# Mutating a minibinder against an Xcc1710-like protein

The target was an Xcc1710-like domain-containing protein from a Betaproteobacteria bacterium, and the binder was a helical miniprotein of 67 residues.

Target sequence: MKLQPDRSDLLSVTAYGPTWIAVNGKTYSHHVLVNAHGTVAAWTGHDLLQDLHKQSHLVLETGCEIVLIGCGKKQLFIPAHQLIAFMQSGVGVETMDTAAACRTFNVLASEGRKVAAVLLLEETSESFATSNR

Starting design: DEREELIIMFEYYFRRGAFRNFLQYVRYYLPDYLAREIEEIFEKHLKDGGDYEEMQREFEEIIERLQ

The predicted pose of the binder on its target:
């Protein structure tokens, strides 16, 4: 029997910028998969249009009931085949820009939902270097 | 298979009451004339109280014509 008081071990996005995201005060300068119930993992796929379905198992392993896909600076149209694994598994999937995903993640987590978020940074060091064209 | 994916998405969005979200995928994958037929199916069943199985059958008949 566990007698510890209710304690939120929930992760929240506490701040973000174009090249970083802070979760519970810790800053990550790479894309992340955040599970509200206590994990932050690096997300190594760099192209949602090509790689989301290949890594969907990482999301499904979180046990989430909903996943938010933060597409970076603005929402992208994500092709159906990239989302199908979530839909077939009964996991709600919503796509949006990363700023919106951070805010929505915090709201859903605070409501007690089993929410995960794939959060792509708006810019990387590489994309910043090419922005001069 | 795009047709199978669209059938899965149809059920997913219907269960969530979010059929308008599904229409963006319809417009993306299908030519305009087929997309309009699907929109008409949605409007008909919204007006008359949708029968899911009838809507799904009508939707599947339309996407079979993609070939």
């Amino acid at each position: 029997m566990k007698l510890q008081p209710d304690r939120s071990d929930l992760l929240s996005v506490t701040a973000y910028g174009p090249t970083w995201i802070a979760v519970n005060g810790k800053t990550y300068s790479h894309h992340v998969l955040v599970n509200a119930h206590g994990t932050v993992a690096a997300w190594t796929g760099h192209d949602l249009l090509q790689d989301l379905h290949k890594q969907s198992h990482l999301v499904l392993e979180t046990g989430c009931e909903i996943v938010l896909i933060g597409c970076g600076k603005k929402q992208l149209f994500i092709p159906a085949h990239q989302l199908i694994a979530f839909m077939q598994s009964g996991v709600g999937v919503e796509t949006m820009d990363t700023a919106a995903a951070c805010r929505t993640f915090n709201v859903l987590a605070s409501e007690g939902r089993k929410v995960a978020a794939v959060l792509l940074l708006e810019e990387t060091s590489e994309s910043f270097a090419t922005s001069n064209r | 298979d795009e047709r199978e994916e669209l059938i899965i998405m149809f059920e997913y969005y219907f269960r969530r009451g979010a059929f308008r979200n599904f229409l963006q995928y319809v417009r993306y994958y299908l030519p305009d004339y087929l997309a309009r037929e699907i929109e008409e199916i949605f409007e008909k069943h919204l007006k008359d109280g949708g029968d899911y199985e009838e809507m799904q059958r009508e939707f599947e008949e339309i996407i079979e014509r993609l070939q």

All structures and binding effects described here were computed, and none was measured.

The starting design laid two helices against a largely nonpolar patch. From helix 1, Glu5 and Ile8 rested on target Ile84, while Met9, Tyr12 and Tyr13 gathered around target Met87. Tyr12 also hydrogen-bonded to the backbone of target Val93. From helix 2, Gln24, Tyr25 and Tyr28 covered target Phe77, and Tyr25 and Tyr29 hydrogen-bonded to the target backbone at Ile78 and Ala80, respectively. This design served as the first lead.

## Mutant 1: M9F

With M9F, the binder was predicted to grip the target worse. Met9 had lain against target Ala80 and Met87, whereas the mutant could not be placed with confidence. A rigid ring may fit that space less easily than flexible methionine.

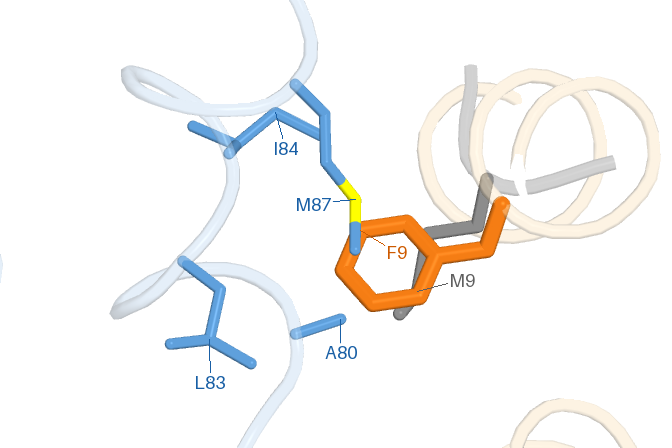
M9F near target Ala80, Ile84 and Met87, with the old side chain gray, the new one orange and target residues blue. Here and below, any dashes link polar atoms that lie close in one sampled model; some don't hold up in repeat predictions, and the text doesn't count them.

## Mutant 2: E5F, Y25W and Y29I

This mutant was modelled as a far worse binder than the current lead, with no reliable pose. Glu5 had touched target His81 and Ile84. Replacing both tyrosines removed hydroxyl groups suited to bonding with the target backbone, one possible cause among the three changes.

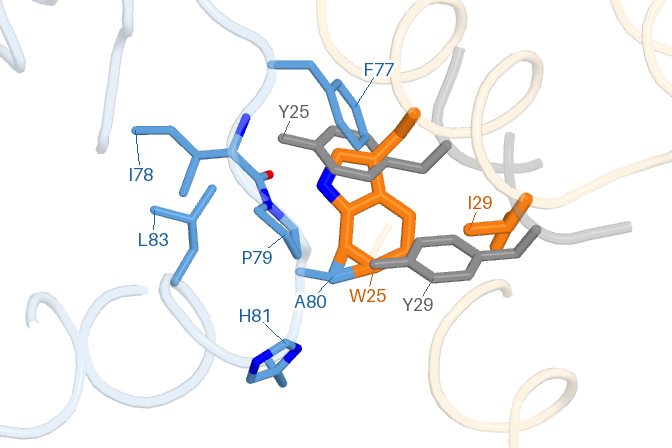
Y25W and Y29I beside the target stretch from Phe77 to His81.

## Mutant 3: E54K

After E54K, predicted binding was comparable. Position 54, in helix 4, made no lasting target contact as glutamate or lysine, which probably explains why reversing its charge mattered little. The mutation was not kept.

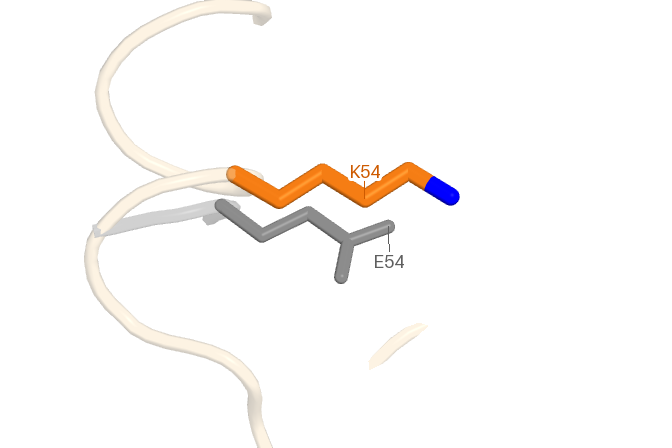
E54K, with no target residue near enough to be drawn.

## Mutant 4: N21K

With N21K, the binder was expected to grip about the same. Asn21 in helix 2 had no persistent partner, while lysine formed a salt bridge with target Glu94. However, Gln24 lost its contact with target Phe77, and exposed salt bridges often add little because water competes for the charges. The lead stayed unchanged.

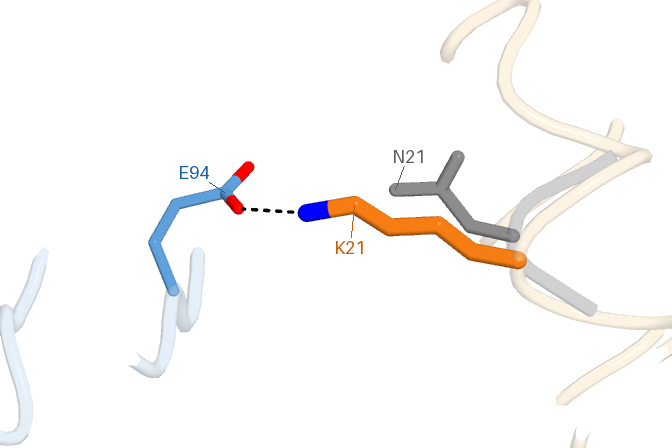
N21K and target Glu94.

## Mutant 5: D1S, Q24R and Y25Q

This mutant was a better predicted binder and became the current lead. Gln25 kept the tyrosine's contacts with target Phe77, Ile78, Pro79 and Ala80 and added a hydrogen bond to the Ala80 backbone. An amide can both donate and accept hydrogen bonds, which suits exposed main chain.

Arg24 still lay against target Phe77, and Ser1 stayed off the interface. Elsewhere, Tyr28 reached target Pro79 and Tyr29 bonded to the backbone of target His81, although Tyr12 lost target Gly92. Gln25 was a plausible source of the gain, but it was never tested alone.

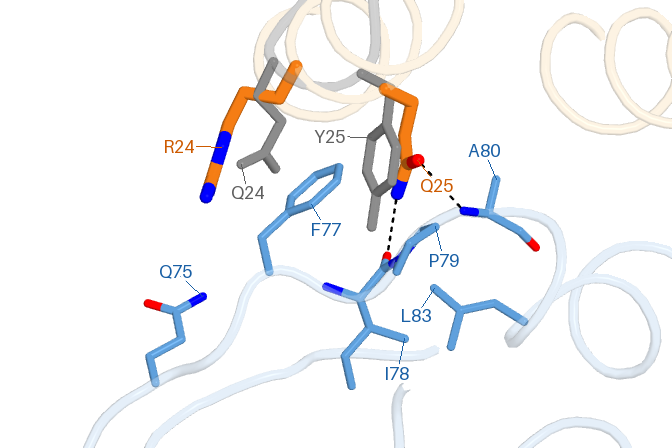
Y25Q and Q24R near target Phe77, Ile78, Pro79 and Ala80.

## Mutant 6: E5K, I8Y and Y28F

With these mutations, computed binding was poorer and the pose became uncertain. Glu5 and Ile8 had both touched target Ile84, so the changes put a positive charge and a bulky ring beside it. Y28F only removed a hydroxyl from the ring covering target Phe77 and Pro79, but its share could not be separated.

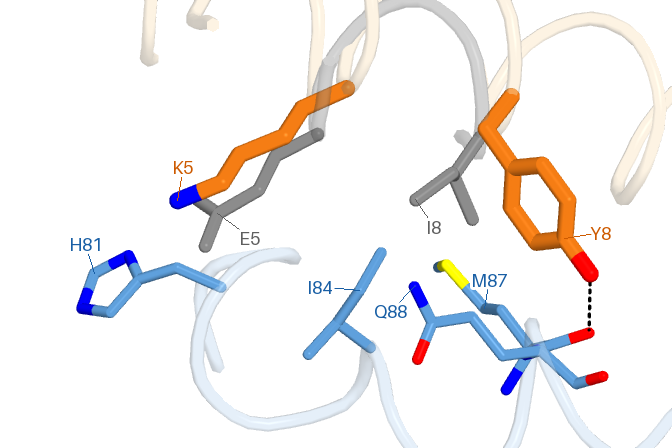
I8Y and E5K near target His81, Ile84 and Gln88.

## Mutant 7: I8Q, M9D and R24V

Here the binder was predicted to grip far worse, and no trustworthy placement emerged. In the lead, Ile8 met target Ile84 and Gln88, Met9 met Ala80, and Arg24 met Phe77. Burying an amide and a carboxylate against nonpolar surface would probably cost hydration with little return, and valine offered much less reach than arginine.

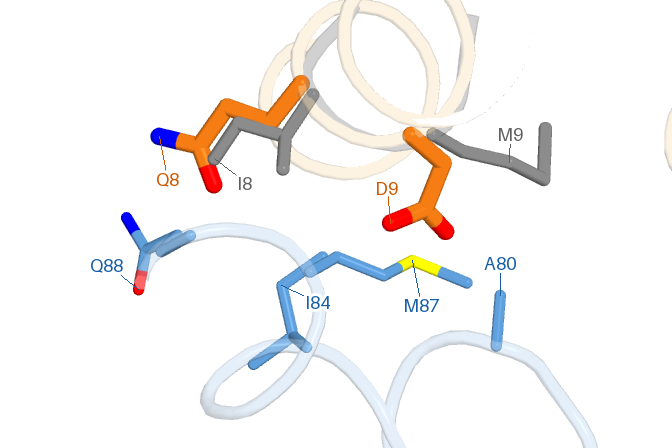
M9D and I8Q laid onto the earlier design's pose, near target Ala80, Ile84, Met87 and Gln88.

## Mutant 8: E5Q, I8K and Y29V

This mutant was a far worse binder than the current lead in the model, which left its position unresolved. Gln5 and Lys8 brought polar tips to the positions facing target Ile84. Valine's side chain could not reproduce the hydrogen bonds from Tyr29 to the backbone of target Ala80 and His81.

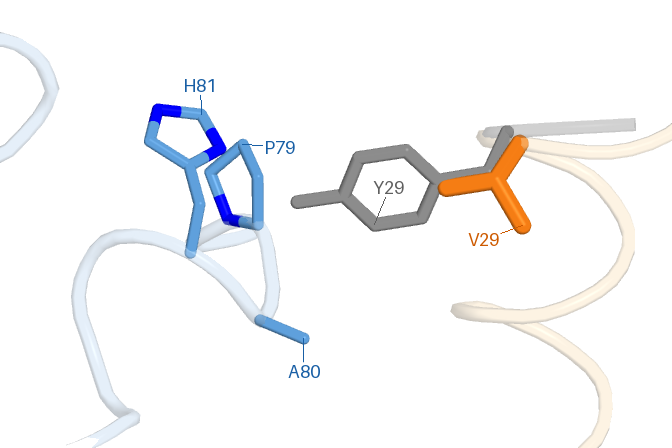
Y29V beside target Pro79, Ala80 and His81.

## Mutant 9: E5A, I8R and Q25S

After these changes, binding was expected to be far poorer, and the docking was doubtful. The residues covering target Ile84 became a very short side chain and a charged one. Serine was probably too short to span target Ile78 and Ala80 as Gln25 had.

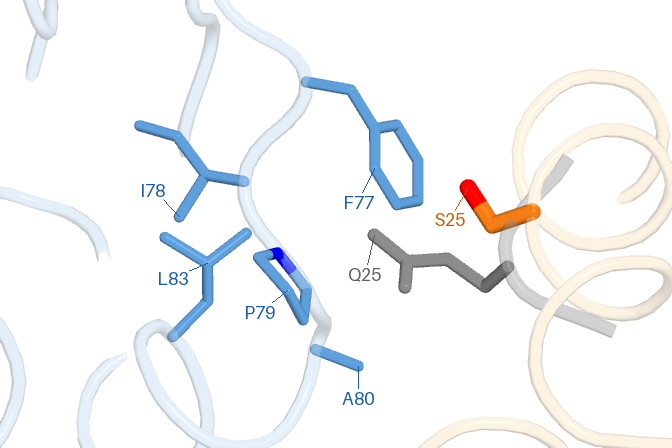
Q25S laid onto the earlier design's pose, near target Phe77, Ile78, Pro79 and Ala80.

## Mutant 10: Y12H, Y13L and R24T

With this trio, the predicted grip was far worse and no dependable complex formed. Both tyrosines had flanked target Met87, and aromatic rings pair well with methionine. Shorter histidine may also have missed Tyr12's bond to the backbone of target Val93, while threonine shortened the side chain facing target Phe77.

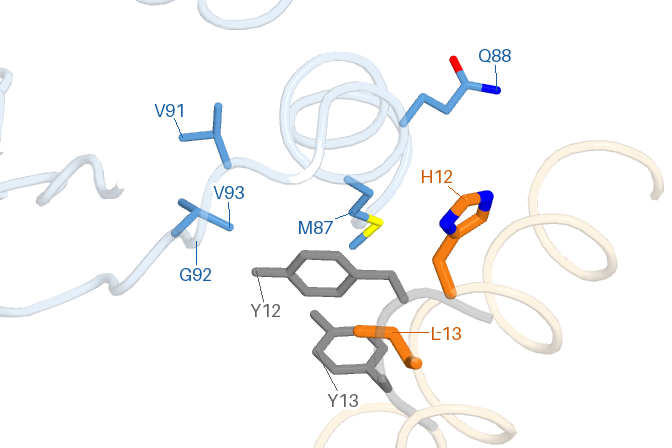
Y12H and Y13L near target Met87, Val91, Gly92 and Val93.

## Mutant 11: E5R, Q25K and Y28R

This mutant was computed to be a far worse binder than the current lead and lacked a credible pose. It put positive charges where the lead had touched target Ile84, Phe77 and Pro79, none of which could neutralize them. Lysine also could not accept a hydrogen bond as Gln25 could.

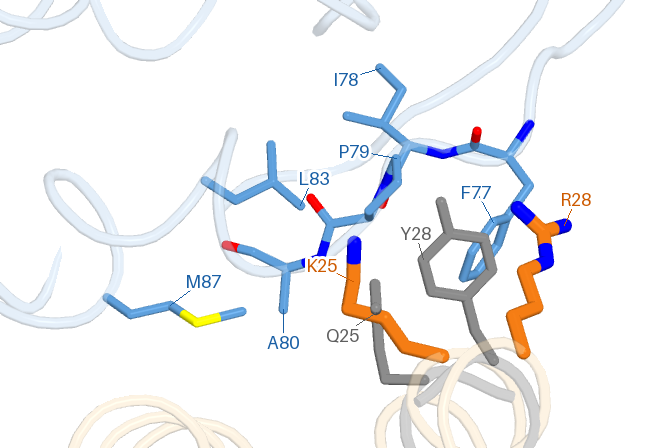
Q25K and Y28R laid onto the earlier design's pose, near target Phe77, Ile78, Pro79 and Ala80.

## Mutant 12: E5H, I8V and M9E

Following these mutations, predicted binding was far poorer, with the arrangement unsettled. His5 and the smaller Val8 altered the cover over target Ile84. Glu9 put a charge where methionine had met target Ala80, a possible mismatch shared with the earlier M9D.

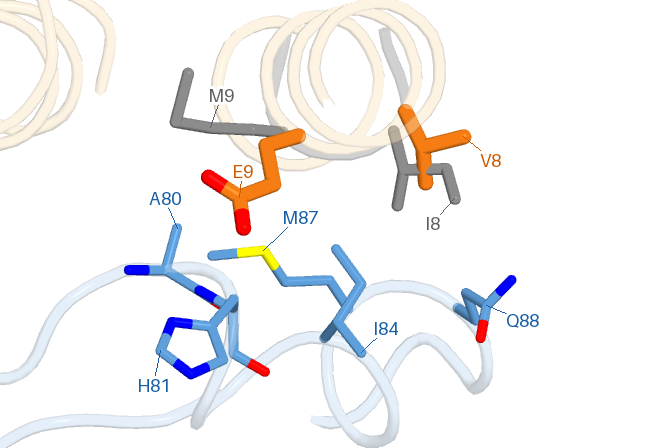
M9E and I8V laid onto the earlier design's pose, near target Ala80, Ile84 and Met87.

## Mutant 13: E5Q, Y12L and Q25W

With this set, the binder was modelled to grip far worse and could not be positioned reliably. Beyond neutralizing the residue beside target Ile84, it replaced backbone-bonding residues on both helices. Leucine lacked Tyr12's hydroxyl for target Val93, and tryptophan may have been too bulky beside target Ile78 and Ala80.

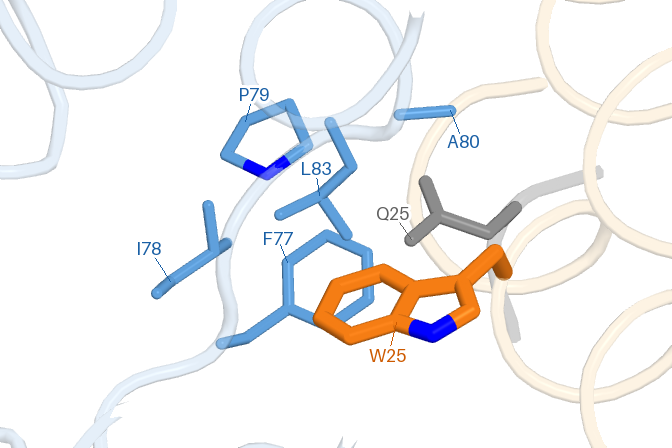
Q25W laid onto the earlier design's pose, near target Phe77, Ile78, Pro79 and Ala80.

## Mutant 14: E5L

The E5L mutant was a far better predicted binder and became the current lead. In the previous lead, Glu5 touched only target Ile84, whereas leucine nestled against Ala80, His81 and Ile84. Tyr12 gained packing and a backbone hydrogen bond with target Val91, while Ile8 lost target Gln88 and Met9 lost Ala80.

This single mutation could take the credit, probably because a medium-sized hydrocarbon suited the patch better than a carboxylate. The earlier replacements at position 5, including nonpolar phenylalanine and alanine, all came with other mutations, so their own effects remained unknown.

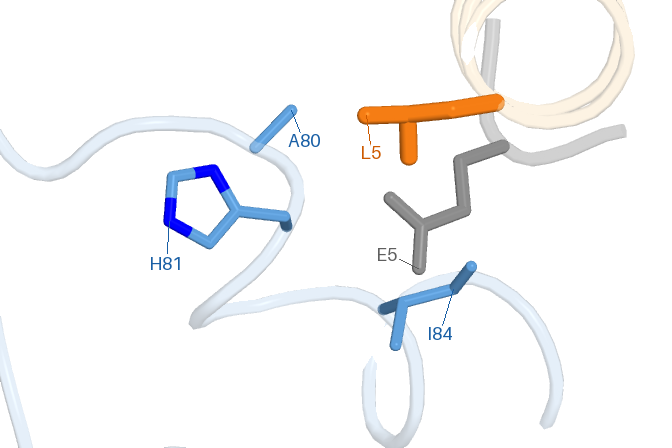
E5L beside target Ala80, His81 and Ile84.

## Mutant 15: E11K, V26L and Y28V

With these substitutions, expected binding was far poorer. Positions 11 and 26 had no stable target contact before or after. Val28 still touched target Phe77 but lost Pro79, and new contacts from Ile8 to target Met87 and Met9 to target Ala80 did not compensate. Losing the broad ring was a likely cause, though the other mutations could have acted indirectly.

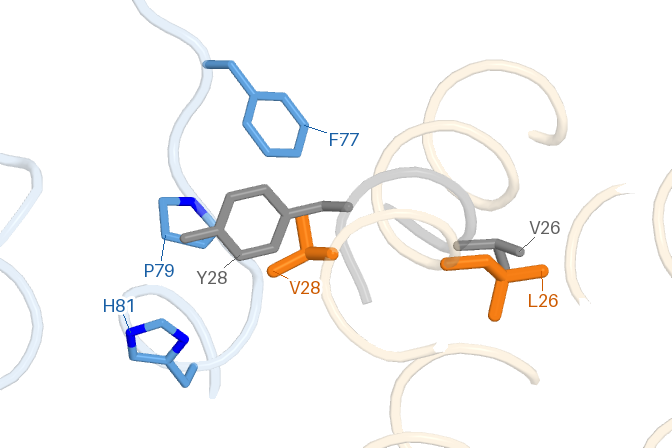
Y28V and V26L, with target Phe77, Pro79 and His81.

## Mutant 16: E2L, N21K and I38V

With these mutations, the binder was predicted to grip better, and all three were kept. Lys21 again formed a salt bridge with target Glu94, and Ile8 regained target Gln88. Neither position 2 nor position 38 held a target contact before or after. Since N21K alone had made little difference in the starting design, the contacts did not settle which change helped.

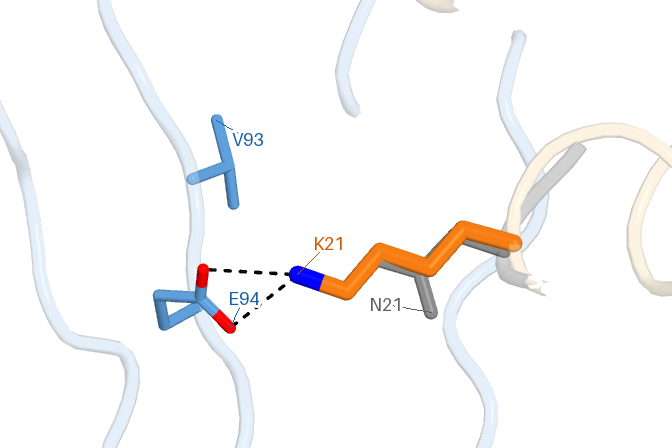
N21K beside target Val93 and Glu94.

## The final design

Mutant 16 was the best design overall, carrying D1S, E2L, E5L, N21K, Q24R, Y25Q and I38V. It was predicted to bind far better than the starting design, with a confidently modelled interface.

Final sequence: SLRELLIIMFEYYFRRGAFRKFLRQVRYYLPDYLAREVEEIFEKHLKDGGDYEEMQREFEEIIERLQ

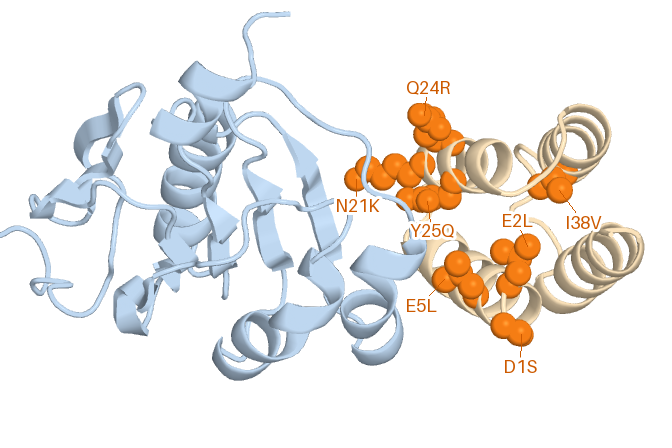
The final complex, with the target pale blue, the binder pale orange and side chains differing from the start as orange spheres.

## What the predictions favor against this target

On helix 1, the predictions favored nonpolar cover for the target helix: leucine at position 5 against Ala80, His81 and Ile84, isoleucine at 8 against Ile84 and Gln88, and methionine at 9 with tyrosines at 12 and 13 around Met87. Tyr12 and Arg16 also bonded to the target backbone, at Val91 and Val93 and at Gly90, respectively.

On helix 2, they favored hydrogen-bonding side chains for the target backbone, with glutamine at 25 meeting Ile78 and Ala80 and tyrosine at 29 meeting Ala80 and His81. Arg24 and the ring of Tyr28 covered target Phe77, with Tyr28 extending to Pro79. Lysine at 21 paired with target Glu94, though its benefit was uncertain.

The predictions argued against phenylalanine at 9. More tentatively, because these changes came in combinations, they disfavored polar or charged residues at 8 and 9, losing the ring at 28, replacing tyrosines 12, 13 or 29, and very short, bulky or positively charged replacements for Gln25.